# Side-chain swaps in a minibinder for a dioxygenase ferredoxin

The surface this binder covers combines acidic side chains, spread over strands and a loop, with a nonpolar leucine and proline patch and exposed backbone. It belongs to the bifunctional 3-phenylpropionate/cinnamic acid dioxygenase ferredoxin subunit from a Deltaproteobacteria bacterium.

Target sequence: MLIKACRTDQLKPGEALRLNMTPPVAVYRLNDGYYATEDTCTHAQASLAAGDIDLEECTVECPYHASLFDIRTGHVLSLPASRPLKTYPVKVVDNEVFVEVS

Starting binder, 93 residues: MRELYREMREFVEEALRAAEEARDDEEVRRLRRMAKRLGFFLNELYMRLRRVRSREEKEEVERMIESYLASYHRFKARYKRALERVEERKRRQ

Backbone model:
């Protein structure tokens, strides 16, 4: 199932948005394309779409306790988080960004 | 631990000043490097928290983390403003 996240011109490299669904999904624009993970930090109830993105390292930092995650793989890169993020395939069709759920 | 924490606090104060003063791309690139070092120090505190055995030591490390994290968030806010300042200057030039 594909859920429309945005148009390509609505998200610049280094930006993210939150899809309000259950569970919520964060969609990120990096230099090499679009990625999606679960939006809730695995350590606390924090939105990763509101976190800081490092375009060179392809990481997002949780805004609460600064856990780092690899955006492309969902892997945890620093404490206090210890569980990886679920990731979702992203497709771009005709300048529209879709997240594949289930 | 006390000496390491003092070094960490001194570095965060240096980073806060640098973020306030940054006006060009080179200074912003330095802030990015400082942000990474600040993150490394924070991770070291969290690793210490996992290793302490007594309730007293745990509470002490937790207080260090809270204080350091507050400073880290202030740095990140200033860093973001510095990025905006430098980008604005580039559009005007």
């Amino acid at each position: 199932m594909l859920i429309k996240a945005c148009r390509t011109d609505q998200l610049k490299p280094g930006e993210a948005l939150r899809l309000n669904m259950t569970p919520p999904v964060a969609v990120y624009r990096l230099n090499d394309g679009y990625y999606a993970t679960e939006d809730t930090c695995t350590h606390a109830q924090a939105s990763l779409a509101a976190g800081d993105i490092d375009l060179e390292e392809c990481t997002v930092e949780c805004p609460y306790h600064a856990s780092l995650f690899d955006i492309r793989t969902g892997h945890v890169l620093s404490l206090p988080a210890s569980r990886p993020l679920k990731t979702y395939p992203v497709k771009v069709v005709d300048n529209e960004v879709f997240v594949e759920v289930s | 631990m006390r000496e390491l924490y003092r070094e960490m606090r001194e570095f965060v104060e240096e980073a806060l000043r640098a973020a306030e003063e940054a006006r060009d791309d080179e200074e912003v690139r330095r802030l990015r490097r400082m942000a990474k070092r600040l993150g490394f120090f924070l991770n070291e505190l969290y690793m210490r928290l996992r290793r302490v055995r007594s309730r007293e030591e745990k509470e002490e490390v937790e207080r260090m983390i809270e204080s350091y994290l507050a400073s880290y968030h202030r740095f990140k806010a200033r860093y973001k403003r510095a990025l905006e300042r430098v980008e604005e200057r580039k559009r005007r030039q």

Every structure and binding effect described here is predicted by computation, not measured at the bench.

On binder helix 2, R32 and K36 face target acids, while N43, Y46, M47 and R50 gather around target L79. Helix 3 contributes L69, Y72, H73 and K76. Each mutant is made from, and compared with, the best design so far, which we call the template.

## R32A and K36L

All told, the R32A/K36L mutant is predicted to bind the target far more weakly. In the template, R32 forms salt bridges with target D54, E56 and E57, and K36 also pairs with E57. Alanine and leucine carry no charge, and the mutant finds no reliable placement. Lost charge pairing is the likely cause, though we cannot apportion it between the swaps.

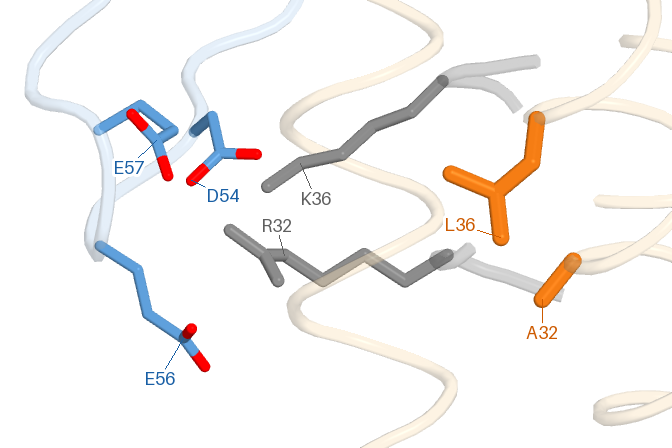
R32A and K36L overlaid on the template pose near target D54, E56 and E57, with old side chains gray, new ones orange and target residues blue. Dashes in these pictures mark polar contacts in a single prediction; some don't hold up in repeat predictions, and the text doesn't count them.

## V12L and R32Y

The modelled complex between the target and the V12L/R32Y mutant is much less tight than the template's. Binder V12, on helix 1, has no lasting target contact, whereas tyrosine at 32 removes a charge facing the acids. The docking becomes uncertain. R32Y is the natural suspect, but this pair does not isolate it.

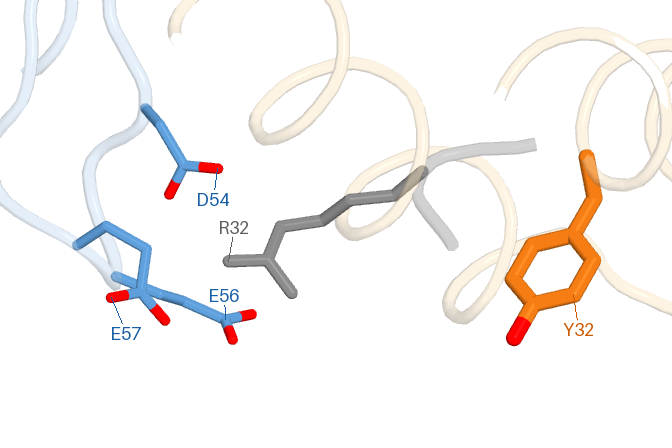
R32Y overlaid on the template pose beside target D54, E56 and E57.

## N43W

Model output for N43W: severely impaired binding to the target. Binder N43 hydrogen-bonds to the backbone of target L79; with tryptophan, no dependable arrangement emerges. Reaching backbone requires a close approach, which probably suits a small amide better than a bulky ring.

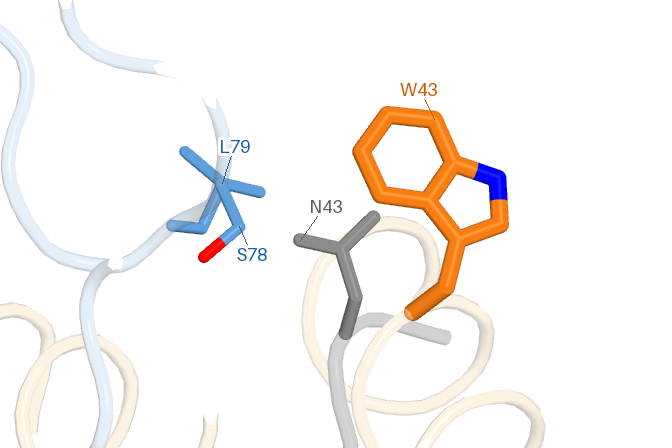
N43W superimposed on the template pose near target S78 and L79.

## R32Y

Overall, R32Y alone is expected to weaken binding greatly. The mutant has no settled position even with V12 intact, so this swap suffices. Tyrosine can donate a hydrogen bond, but apparently cannot replace arginine's charge against target D54, E56 and E57.

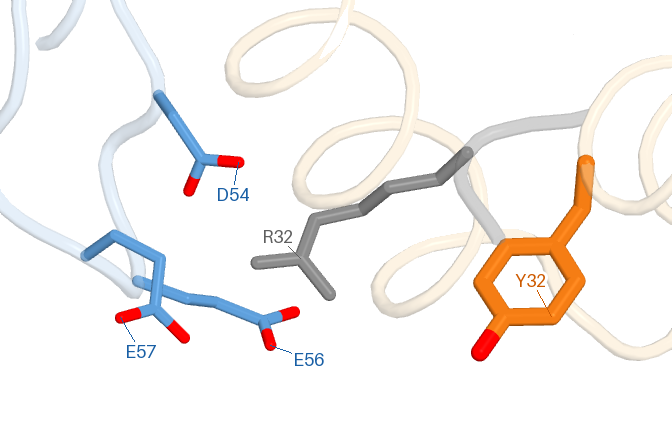
R32Y laid over the template pose, with target D54, E56 and E57.

## R32E and K36Q

The complex with the R32E/K36Q mutant is predicted to be far looser than the template's. Both original side chains form salt bridges to the acidic patch; now one is negative and the other neutral, and no convincing complex appears. Repulsion plausibly adds to the lost attraction.

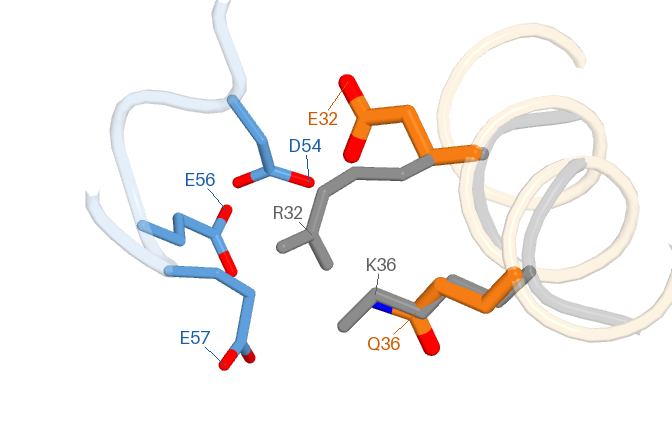
R32E and K36Q overlaid on the template pose near target D54, E56 and E57.

## F40A

For F40A, the model reports improved binding to the target. Neither phenylalanine nor alanine at this helix 2 position keeps a target contact, so contacts do not explain the gain. Alanine favors helices and might steady this one. F40A is carried forward into the template.

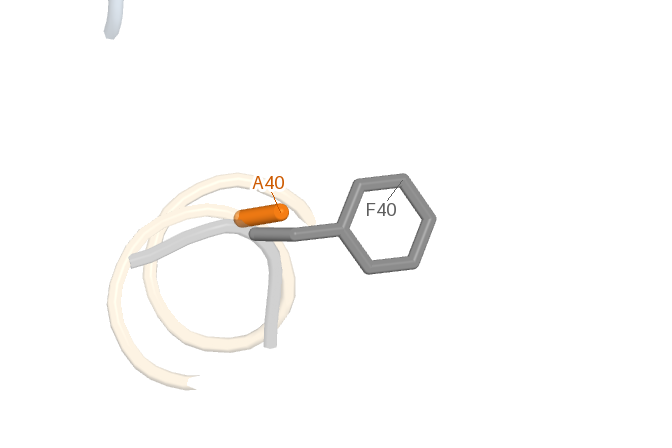
F40A, with no target residue near enough to draw.

## F75W

All told, the F75W mutant is computed to bind far more weakly. Position 75, on helix 3, has no persistent target contact with either ring, yet binder R32 loses its packing against target E56. The larger ring may shift the helices, so an indirect effect is plausible.

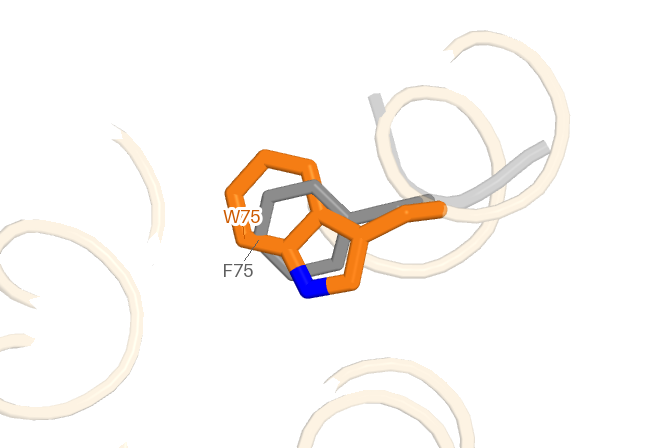
F75W, with no target residue within drawing range.

## R32Y on the F40A template

The predicted complex with this R32Y mutant is much less tight than the template's. Here R32 pairs with target D54 and E56 and rests against E56. Tyrosine again leaves the placement unresolved, suggesting that F40A does not make up for those lost contacts.

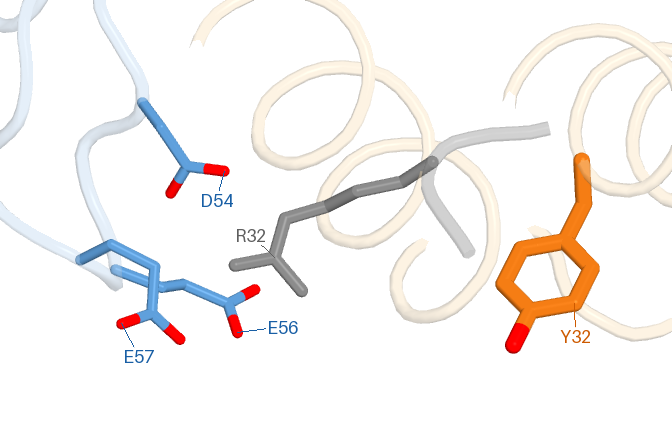
R32Y superimposed on the template pose beside target D54, E56 and E57.

## Y46R and K76Y

Model output for Y46R with K76Y: sharply impaired binding. Binder Y46 lies against target L79 and P80, while K76 forms salt bridges with target D52 and E61. The mutant cannot be placed reliably. It offers charge to a nonpolar patch and a neutral ring to acids, and either mismatch could be responsible.

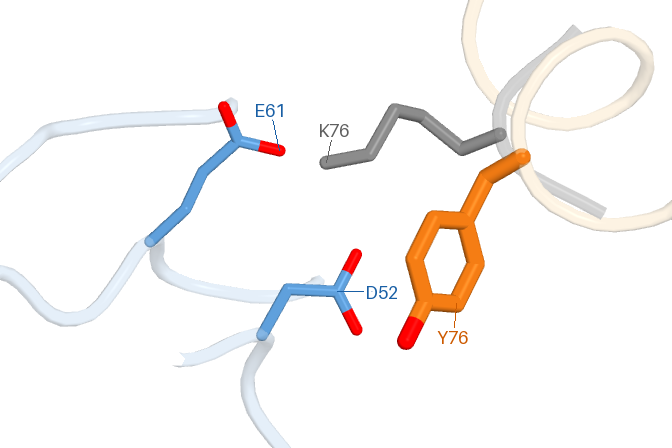
K76Y overlaid on the template pose near target D52 and E61.

## G39N and L83Q

Taken together, G39N and L83Q are predicted to strengthen binding. Binder G39, on helix 2, has no stable target contact. Asparagine there hydrogen-bonds to target E61 and the backbone of A66, and nestles against L68. Position 83 holds no target contact before or after. The new contacts suggest a role for N39, but neither swap is tested alone. Both join F40A in the template.

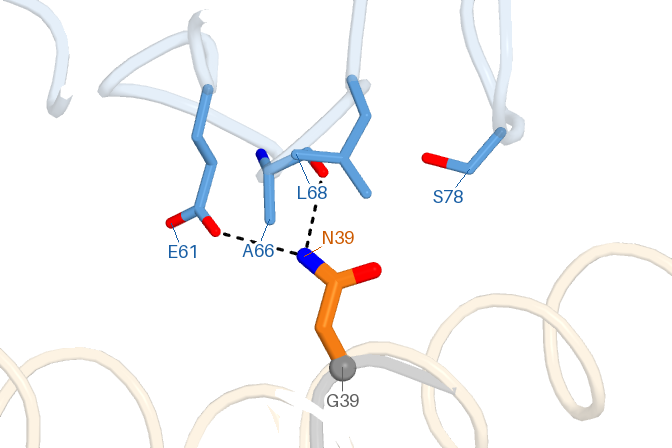
G39N among target E61, A66, L68 and S78.

## N43E

The N43E complex is modelled as far less tight than the new template's. Binder N43 now touches target S78 as well as bonding to the L79 backbone; with glutamate, the binding geometry is uncertain. Glutamate is longer, cannot donate a side-chain hydrogen bond and brings negative charge to an acidic target. Together with N43W, this suggests a preference for a compact, neutral polar group.

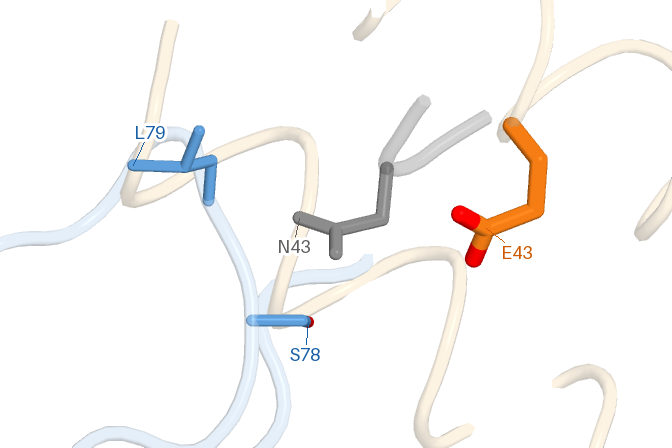
N43E laid over the template pose beside target S78 and L79.

## Y72R

For Y72R, the model gives greatly impaired binding. Binder Y72 hydrogen-bonds to target E61 and lies against E61 and A66. Arginine keeps the A66 contact and forms a salt bridge with E61. However, binder N39 loses its hold on the target's A66 backbone and L68, and binder N43 parts from target S78. The ring may help seat neighboring residues, a benefit the new salt bridge apparently cannot replace.

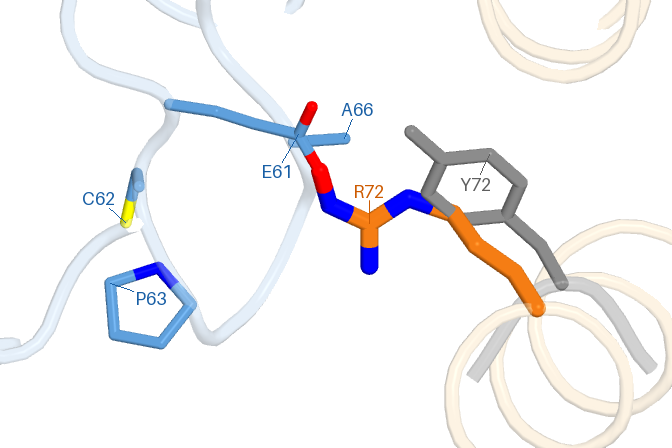
Y72R with target E61, C62, P63 and A66.

## Y72W and K76Q

All told, the Y72W/K76Q mutant is expected to bind much more weakly. Tryptophan lacks the hydroxyl that bonds to target E61, and glutamine lacks the charge that pairs with target D52 and E61. No trustworthy docking results. Added bulk, lost polar contacts or both could explain this.

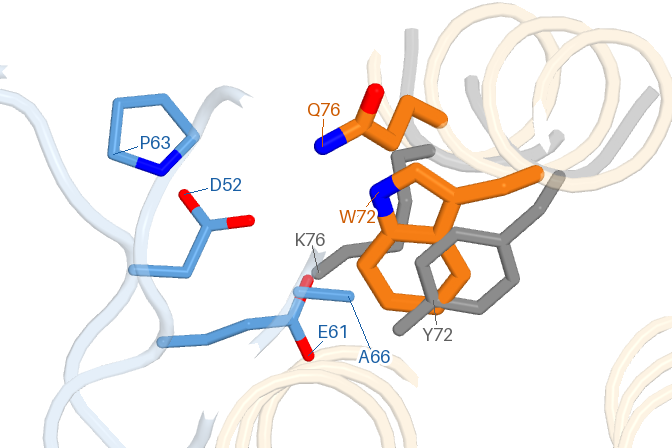
Y72W and K76Q overlaid on the template pose near target D52, E61, P63 and A66.

## R32K and Y46N

The computed complex with the R32K/Y46N mutant is less tight than the template's. Lysine keeps the salt bridges to target D54 and E56 but loses the packing against E56. Asparagine still touches target L79 and P80. Meanwhile, binder K36 gains a salt bridge to target D54 and stops packing against E57. Retained charge may limit the damage while smaller side chains cover less surface, but the swaps cannot be separated.

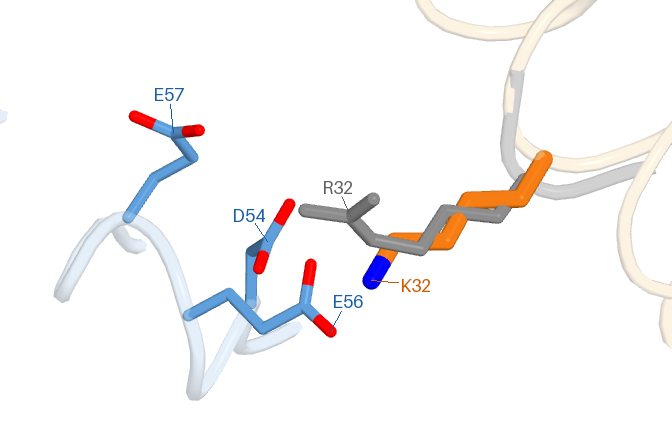
R32K beside target D54, E56 and E57.

## R32Y and N39K

Model output for R32Y with N39K: heavily impaired binding. The swaps remove the arginine that pairs with target D54 and E56 and the amide that meets target E61, A66 and L68, leaving no well-defined complex. Since R32Y alone is so damaging in earlier templates, we learn little about lysine at 39.

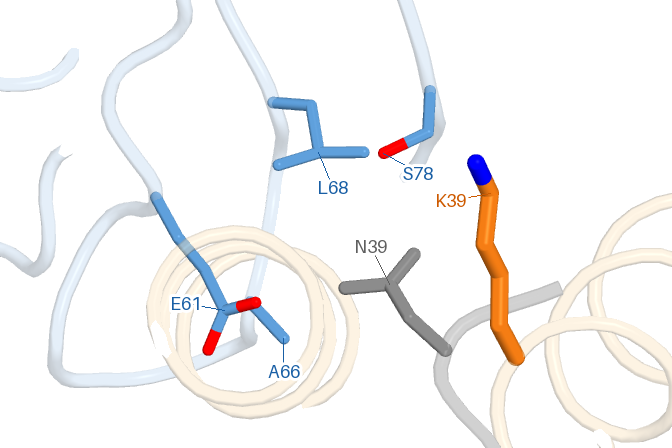
N39K superimposed on the template pose among target E61, A66, L68 and S78.

## R32Q and Y46M

Overall, the R32Q/Y46M mutant is predicted to bind more weakly. Glutamine trades arginine's salt bridges and packing for a hydrogen bond to target D54, while methionine preserves contact with target L79 and P80. Binder K36 again gains a salt bridge to D54 and loses its E57 packing. A neutral amide seems only a partial substitute for arginine, though Y46M may share the cost.

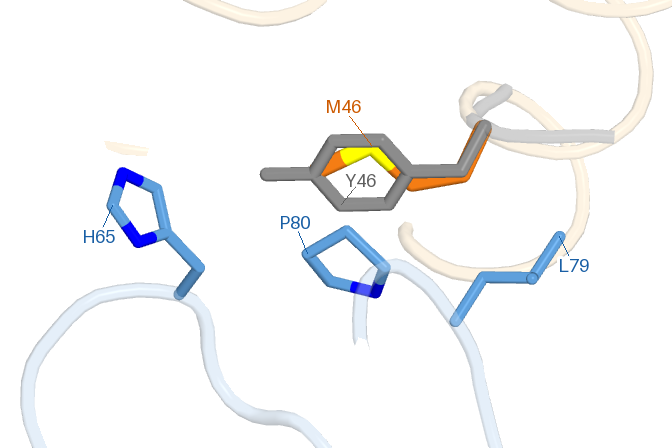
Y46M near target H65, L79 and P80.

## What this target wants from a binder

The best design carries G39N, F40A and L83Q. It is predicted to bind far better than the start, with a confidently modelled interface.

Final sequence: MRELYREMREFVEEALRAAEEARDDEEVRRLRRMAKRLNAFLNELYMRLRRVRSREEKEEVERMIESYLASYHRFKARYKRAQERVEERKRRQ

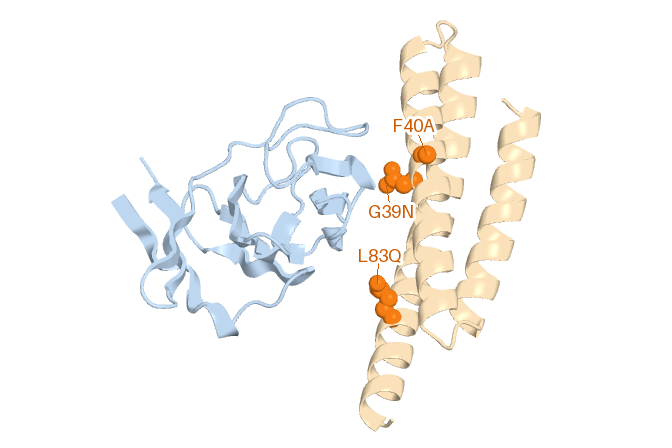
The whole final complex, with the target pale blue, the binder pale orange and side chains that differ from the start as orange spheres.

The predictions favor positive side chains facing the target's acids: binder R32 at D54 and E56, K36 at E57, and K76 at D52 and E61. The evidence is firmest for R32, since the lysines change only in paired swaps.

Near target backbone, they favor compact amides at binder 39 and 43, with alanine over phenylalanine at 40. Tyrosine is preferred at 72, against target E61 and A66, and more tentatively at 46, against target L79 and P80. Binder M47, R50, L69 and H73 also make contacts but remain untested.

The predictions argue against tyrosine at 32, stripping the positive charge from 32 and 36 together, bulk or negative charge at 43, and tryptophan at 75. They also disfavor arginine at 72: even on this acidic surface, added positive charge appears to be a poor trade for a side chain that fits.